# Mutating a minibinder against a Pseudoxanthomonas acylphosphatase

The target is acylphosphatase from Pseudoxanthomonas.

Target sequence: MKTRPSQASVAPPNFHFFRVSLRLRTGWSDTVEARIRRARGLHLRFMHRREQAIVLGIDAPGEGRRELARLVRLMSCHPGVRAVRWEVVPTTADAFEPLA

Starting binder sequence: SDDDDPNYIPLELEVILPIEEGEGDETEREQFAVFERLAREELRGPFRVRRRRRGRLFIYRATQRLRRPDVPAAFDRRWDVARRFKAEVERRRQ

Predicted starting complex, target first:
Amino acid sequence: MKTRPSQASVAPPNFHFFRVSLRLRTGWSDTVEARIRRARGLHLRFMHRREQAIVLGIDAPGEGRRELARLVRLMSCHPGVRAVRWEVVPTTADAFEPLA
Amino acid sequence: SDDDDPNYIPLELEVILPIEEGEGDETEREQFAVFERLAREELRGPFRVRRRRRGRLFIYRATQRLRRPDVPAAFDRRWDVARRFKAEVERRRQ
Repeated sequence: MKTRPSQASVAPPNFHFFRVSLRLRTGWSDTVEARIRRARGLHLRFMHRREQAIVLGIDAPGEGRRELARLVRLMSCHPGVRAVRWEVVPTTADAFEPLA
Repeated sequence: SDDDDPNYIPLELEVILPIEEGEGDETEREQFAVFERLAREELRGPFRVRRRRRGRLFIYRATQRLRRPDVPAAFDRRWDVARRFKAEVERRRQ
């Protein structure tokens, strides 16, 4: 638990919140989740798991390009991942709501 | 290539924009044309673009099926599509 929210994640530029959607091979969701949780430098706002999908909400302070690129590379190389979608989401409050 | 080929993976970019006052079908068509042009300029190899509307949102998607080792470079090009697209939309909304 962080002791104080970072105000830097509020500021700025084009890409400060991302949604990443993964399609998974059946039976691989635990393994893929474990890999995501071991990845350093990710600030997960949420992770929603379904049988063949994981959706991540990611706060990316500053531009966030390097962190997101690393996640996309990790997931695209994972044998349990069949598709990767990266979503640029509007800055409004509605854009931060997790999928139902 | 193949839908379940383990060497290929769809990599998708989706840009989601709130619909602003006065924007409608013509705006959507113009934004989509910009999105498609930028994808053509930046992406390498075959790609597919689609547009849709959901509630008060315009949604633009670009999809490529890529060999897994090609994904890192493809991410960088897609990052540039998204960045340039948002910049052009903001310029036109001025």

All structures and binding outcomes described here come from computational prediction rather than measurement.

## 1. Binder position 10

With p.Pro10Ile, in the binder's first strand, predicted binding is much stronger than for the starting design. Pro10 rests against target Ala83 and forms a backbone hydrogen bond with target Val84. Ile10 keeps these contacts and adds a backbone hydrogen bond to target Arg82. Proline has no amide hydrogen to donate, so replacing it probably lets the binder pair more fully with the target's strand. This design becomes the parent, the basis for further mutation and comparison.

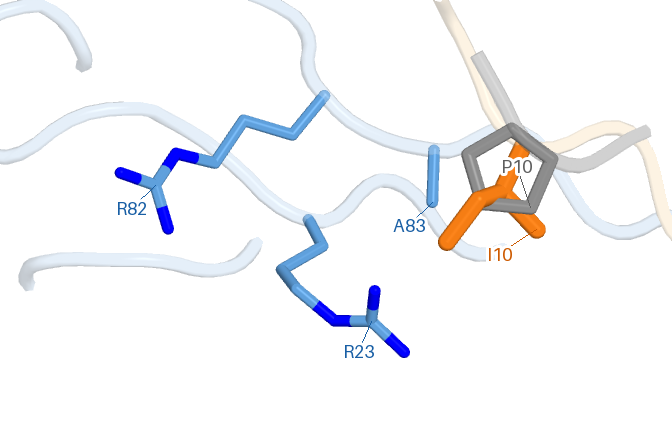
The p.Pro10Ile site with target Arg23, Arg82 and Ala83, showing the old side chain in gray, the new one in orange and target residues in blue. Dashes in these pictures mark polar contacts in a single prediction; the text follows the consensus of the predictions, so the two can differ.

## 2. Binder positions 11 and 15

Combining p.Leu11Phe and p.Val15Leu in the first strand leaves predicted binding essentially unchanged. Leu11 lies against target Trp86, whereas Phe11 meets target Val72 and Val84. Leu15 packs against target Val88, which Val15 only grazes. The larger side chains find hydrophobic partners without evident benefit, and the parent stays.

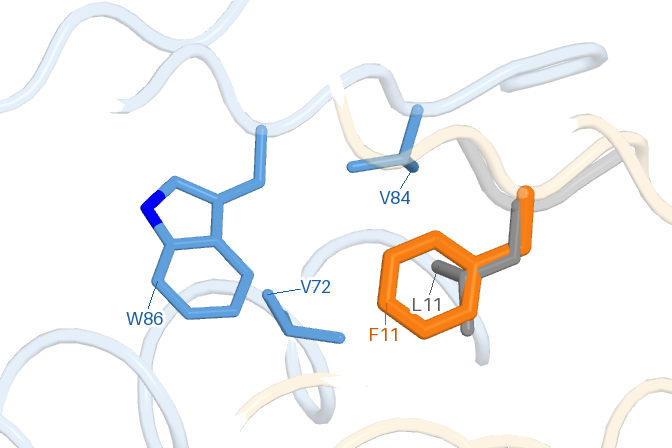
The p.Leu11Phe site with target Val72, Val84 and Trp86.

## 3. Binder positions 16 and 18

The pair p.Ile16Val and p.Pro18Ile is not expected to alter affinity appreciably. Farther along the first strand, Val16 keeps the backbone hydrogen bond to target Val88 while its packing shifts from target Glu87 to Val89 and Pro90. Ile18 sits against target Pro90, as Pro18 does. Removing this proline yields no new backbone bond, which may explain the contrast with position 10. Neither mutation is kept.

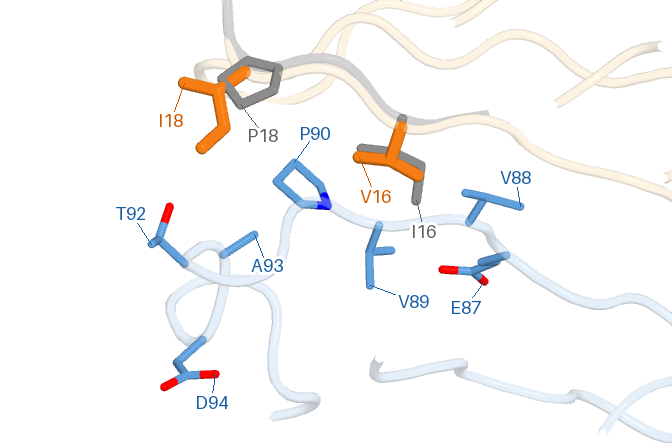
The p.Ile16Val and p.Pro18Ile sites with target Glu87, Val88, Val89 and Pro90.

## 4. Binder position 86

For p.Lys86Leu, in the binder's second helix, predicted binding is about the same as the parent's. Lys86 packs against target Val88, and Leu86 against target Phe15. Elsewhere, binder Ile16 loses touch with target Glu87, and binder Trp79 with target Glu63. Exchanging one nonpolar partner for another appears to gain nothing overall, and the lysine remains.

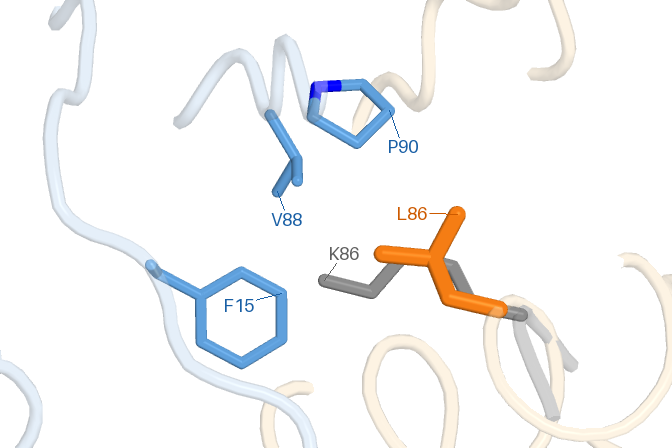
The p.Lys86Leu site with target Phe15, Val88 and Pro90.

## 5. Binder positions 10 and 11

A design carrying p.Ile10Leu and p.Leu11Phe is expected to bind about as well as the parent. Leu10 reproduces isoleucine's backbone hydrogen bonds to target Arg82 and Val84 and its packing on Ala83. Phe11 again trades target Trp86 for Val72 and Val84. This suggests that an available backbone amide matters more at position 10 than the branching of the side chain. The parent is retained.

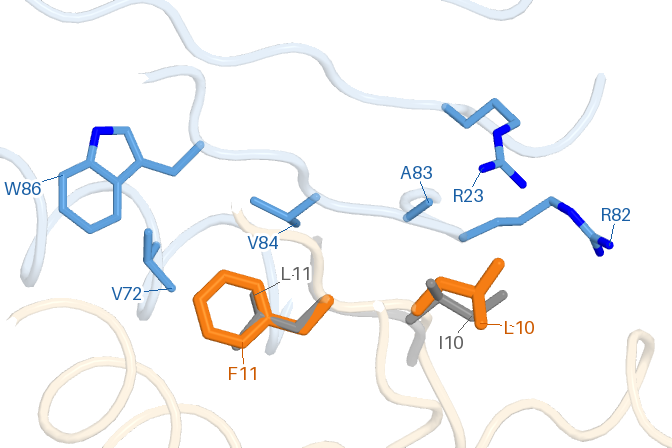
The p.Ile10Leu and p.Leu11Phe sites with target Val72, Arg82, Ala83, Val84 and Trp86.

## 6. Binder positions 11 and 61

Predicted binding holds steady with p.Leu11Ile and p.Arg61Lys. Ile11 contacts target Trp86 just as leucine does. In the third strand, Lys61 still places a positive charge near target Arg85, so any repulsion presumably persists. These conservative mutations are not carried forward.

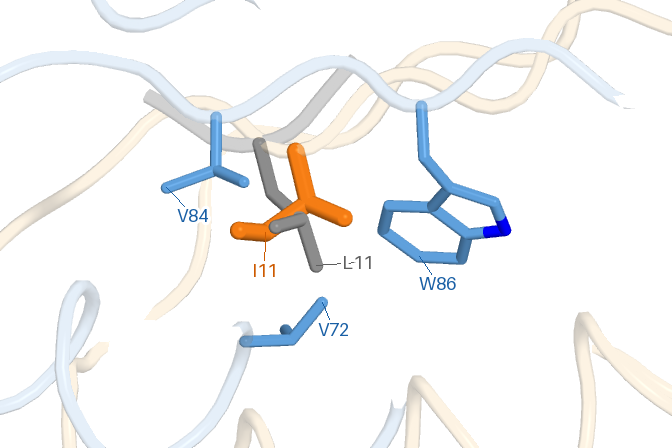
The p.Leu11Ile site with target Val72, Val84 and Trp86.

## 7. Binder position 14

The charge reversal p.Glu14Arg has little effect on predicted binding. In the first strand, Glu14 forms a salt bridge with target Arg85 but lies close to the like-charged target Glu87. Arg14 inverts this arrangement, bridging to target Glu87 and Glu97 while approaching Arg85. It keeps the backbone hydrogen bond to target Trp86 and loses that to Val88. Gains and losses may cancel on this surface of mixed charge, and the glutamate stays.

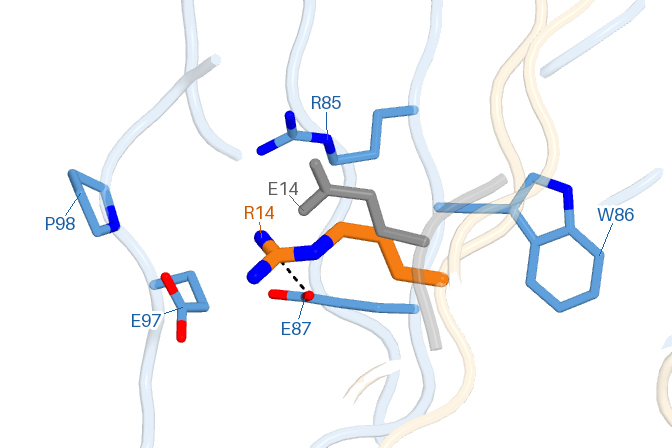
The p.Glu14Arg site with target Arg85, Trp86, Glu87 and Glu97.

## 8. Binder position 80

With p.Asp80Glu, in the second helix, expected affinity is much the same. Asp80 forms a salt bridge with target Arg65, while the longer glutamate finds no stable partner on the target. The bridge seems dispensable, perhaps because binder Asp76 also engages Arg65. The mutation is set aside.

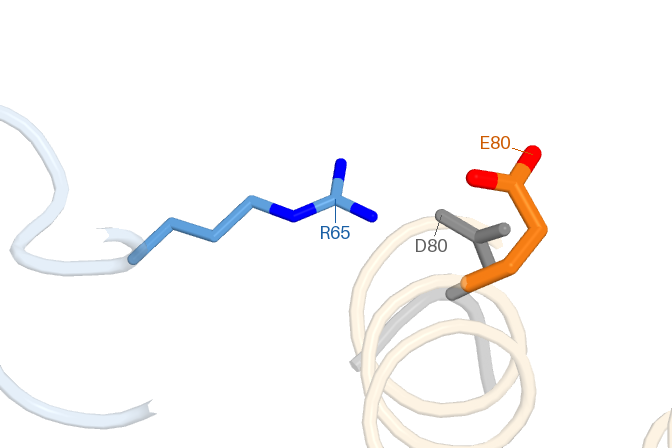
The p.Asp80Glu site with target Arg65.

## 9. Binder positions 4 and 16

Together, p.Asp4Glu and p.Ile16Met neither boost nor diminish predicted binding noticeably. Asp4, in the N-terminal loop, has a salt bridge to target Arg82 and a hydrogen bond from its backbone to target Arg25; Glu4 holds neither. Met16 preserves the backbone bond to target Val88 and packs on Glu87 and Val89. The loop's contacts may be too mobile to contribute much, and the parent stands.

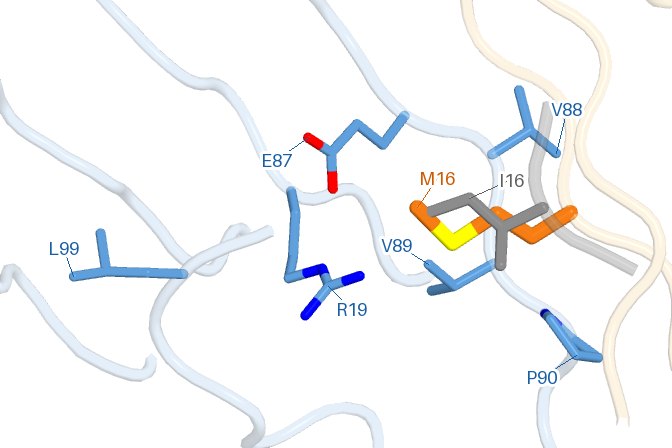
The p.Ile16Met site with target Glu87, Val88 and Val89.

## 10. Binder positions 4 and 76

Pairing p.Asp4Glu with p.Asp76Asn also leaves predicted binding unchanged. Glu4 again gives up the loop's contacts with target Arg25 and Arg82. In the second helix, Asn76 replaces the salt bridge to target Arg65 with a hydrogen bond. A neutral polar partner appears sufficient here, at least with binder Asp80 present. Both mutations are dropped.

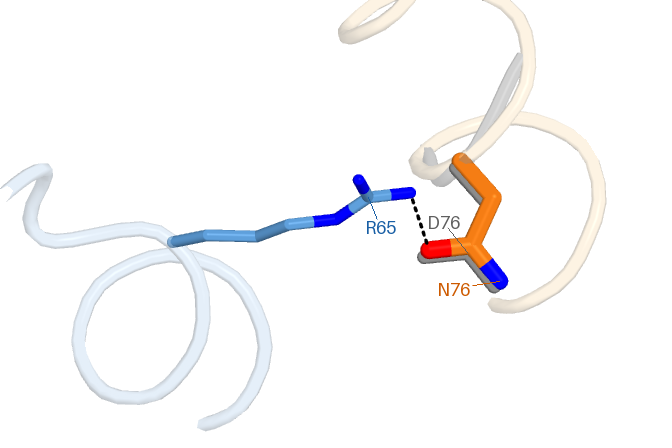
The p.Asp76Asn site with target Arg65.

## 11. Binder positions 78 and 90

Introducing p.Arg78Gln and p.Glu90Arg into the second helix is expected to enhance affinity. Arg78 packs against target Trp86; Gln78 keeps that packing and adds a hydrogen bond to the same residue. Neither glutamate nor arginine at position 90 makes a lasting contact with the target. The new bond is a plausible explanation, but position 90 could act through the helix's stability or charge, and neither mutation is tested alone. This design becomes the parent.

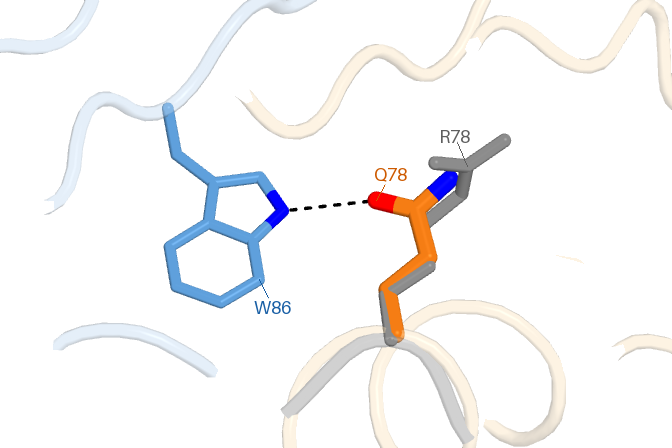
The p.Arg78Gln site with target Trp86.

## 12. Binder positions 54 and 57

Predicted binding after p.Arg54His and p.Leu57Asn is comparable to that of the new parent. Position 54, in the second strand, makes no persistent target contact with either residue. In the third strand, Leu57 is likewise unengaged, and Asn57 only brushes target Pro90. Both sites seem peripheral to recognition, and neither mutation is adopted.

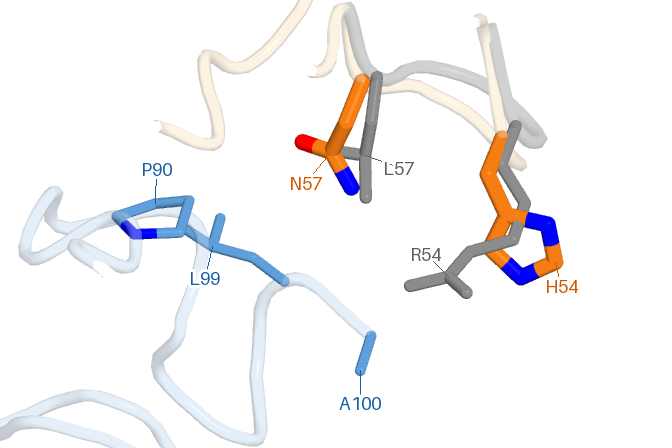
The p.Arg54His and p.Leu57Asn sites with target Pro90, Leu99 and Ala100.

## 13. Binder position 80

The mutation p.Asp80Thr makes no clear difference to expected affinity. The short, neutral threonine loses aspartate's salt bridge to target Arg65 and forms nothing in its place. As with glutamate at this helical position, the result suggests that the bridge contributes little. The parent keeps Asp80.

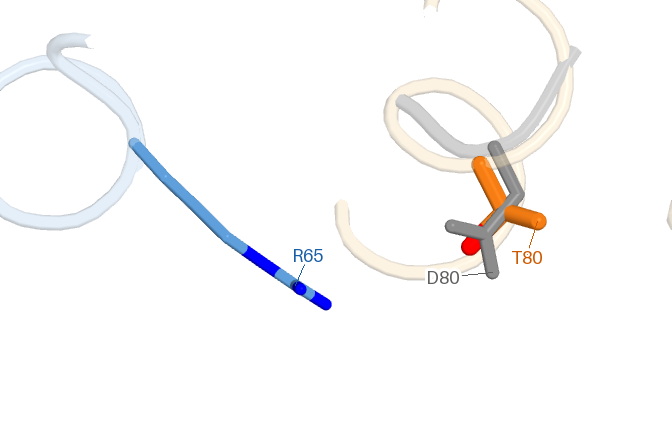
The p.Asp80Thr site with target Arg65.

## 14. Binder positions 3 and 16

With p.Asp3Pro and p.Ile16Arg, predicted binding stays near the parent's level. Loop position 3 only skims target Arg82, before and after. Arg16 gains a salt bridge to target Glu87, but comes near the positive target Arg19 and loses isoleucine's packing and backbone bond to target Val88. Salt bridges also appear from binder Asp4 to target Arg82 and from binder Glu14 to target Arg85. These effects may offset one another, and the design is not pursued.

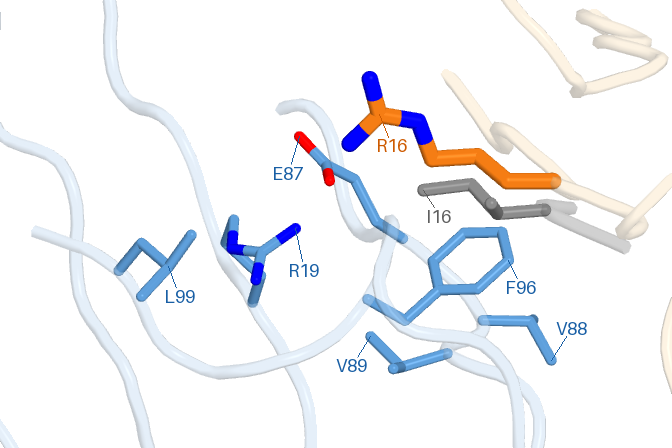
The p.Ile16Arg site with target Arg19, Glu87, Val88 and Val89.

## 15. Binder positions 14 and 15

The neighboring mutations p.Glu14Tyr and p.Val15Ile give a binder of similar predicted strength. Tyr14 keeps the backbone bonds to target Trp86 and Val88, removes the like-charge approach to target Glu87, and extends its packing to target Leu99. Ile15 touches target Val88 more lightly than valine does in this parent. Since position 14 accepts acidic, basic and aromatic residues, its side chain is probably not decisive. The parent is kept.

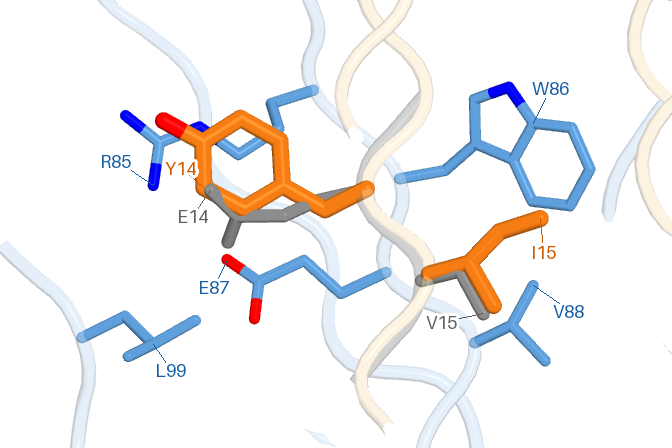
The p.Glu14Tyr and p.Val15Ile sites with target Arg85, Trp86, Glu87, Val88 and Leu99.

## 16. Binder positions 3 and 69

No real shift in predicted binding follows p.Asp3Glu and p.Pro69Ser. Glu3, like aspartate, makes only glancing contact with target Arg82. Position 69, in the second helix, has no sustained target contact as proline or serine. With the interface little altered, neither mutation is retained.

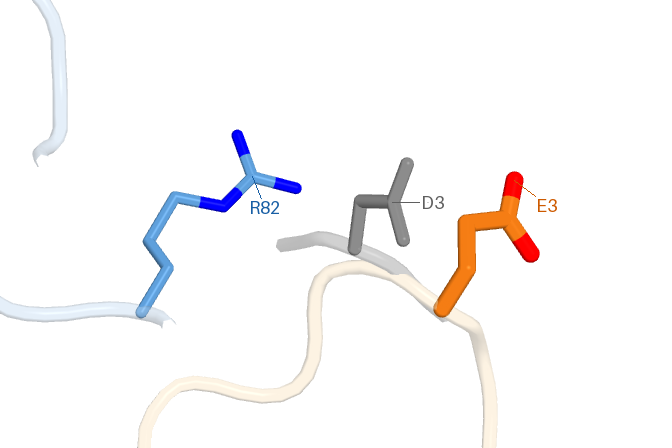
The p.Asp3Glu site with target Arg82.

## 17. Binder positions 18 and 71

Affinity is expected to remain about level with p.Pro18Leu and p.Val71His. Leu18 takes over proline's packing against target Pro90. In the second helix, His71 loses valine's contact with target Ser76. Binder Pro72 also parts from target Arg73, while binder Trp79 gains target Leu68. The helix seems able to absorb this rearrangement, and the parent stays.

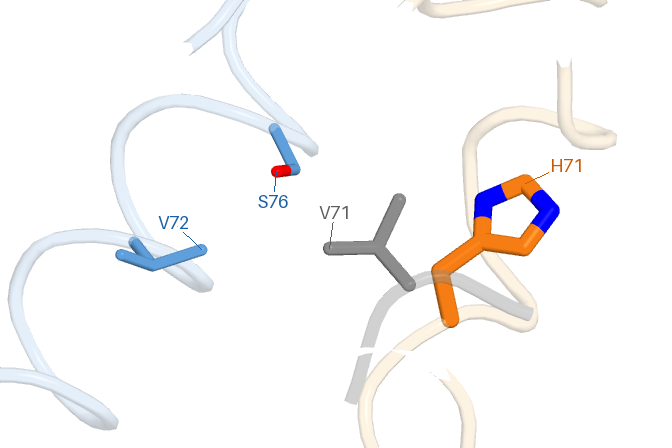
The p.Val71His site with target Val72 and Ser76.

## 18. Binder positions 12 and 78

The combination of p.Glu12Pro and p.Gln78Ile is expected to reduce affinity sharply. In the first strand, Glu12 forms backbone hydrogen bonds with target Val84 and Trp86 and a salt bridge with target Arg85. Pro12 keeps the Trp86 bond and packing on Arg85, but loses the Val84 bond and the bridge, although binder Glu14 now bridges to Arg85. In the second helix, Ile78 still packs against target Trp86, without glutamine's hydrogen bond.

Proline's missing amide hydrogen probably interrupts the strand pairing, mirroring design 1. The loss at position 78 may also contribute, and this design cannot separate the two. It is discarded.

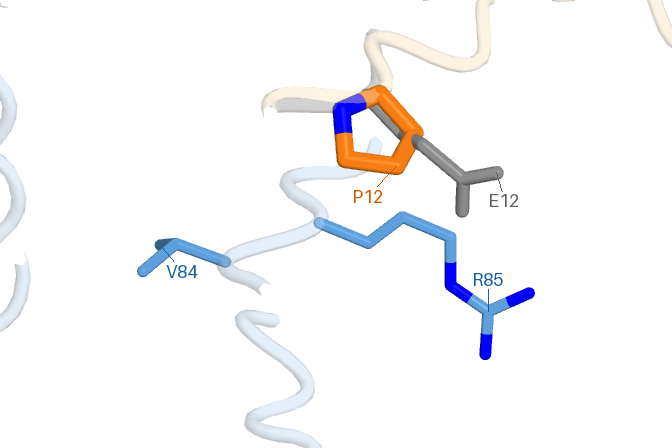
The p.Glu12Pro site with target Val84 and Arg85.

## 19. Binder position 3

With p.Asp3Trp, predicted binding is effectively unchanged. Where Asp3 scarcely reaches target Arg82, Trp3 packs against it and hydrogen-bonds to it through the binder's backbone. The added contacts bring no evident benefit, possibly because the terminal loop is flexible. The parent is retained.

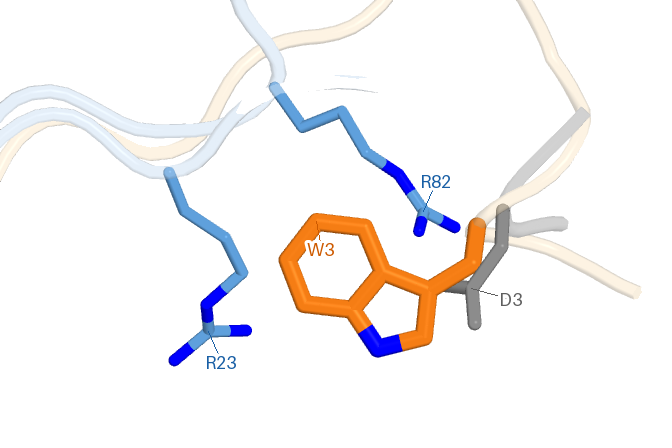
The p.Asp3Trp site with target Arg23 and Arg82.

## The best design and what the target favors

Design 11 is the best overall. It carries p.Pro10Ile, p.Arg78Gln and p.Glu90Arg, has a confidently modelled interface, and is expected to be a much stronger binder than the starting design.

Final binder sequence: SDDDDPNYIILELEVILPIEEGEGDETEREQFAVFERLAREELRGPFRVRRRRRGRLFIYRATQRLRRPDVPAAFDRQWDVARRFKAEVRRRRQ

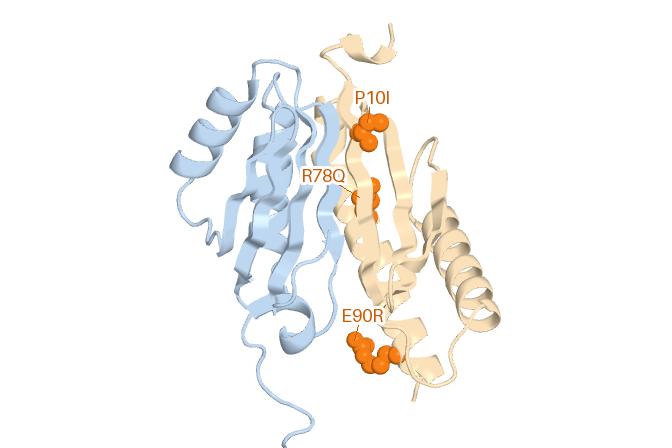
The final complex, with the target in pale blue, the binder in pale orange and side chains that differ from the start as orange spheres.

The predictions favor, above all, a binder strand that pairs with the target from Arg82 to Val88, through the backbone of binder positions 10, 12, 14 and 16. Position 10 suits isoleucine or leucine, and Glu12 complements target Arg85. Hydrophobic side chains at binder positions 9, 11, 13, 15 and 18 supply packing, though the alternatives tried at 11, 15 and 18 bring no gain. Positions 14 and 16 tolerate varied chemistry.

The binder's second helix supplies the rest of the main interface. Phe75 lies against target Leu68, Ala69, Val72 and Trp86, and Trp79 against target Phe18, Glu63, Gly64, Arg65 and Trp86. Binder Arg68 hydrogen-bonds to the backbone of target Ser76, His78 and Val81. These binder residues are never mutated, so their importance is inferred from contacts alone. The predictions favor Gln78, which hydrogen-bonds to target Trp86, in combination with Arg90. Binder Asp76 and Asp80 complement target Arg65, although either salt bridge appears dispensable on its own.

Added contacts in the N-terminal loop offer little in these models. The main thing to avoid is proline where the binder's strand must donate a backbone hydrogen bond: at position 10, and probably at position 12.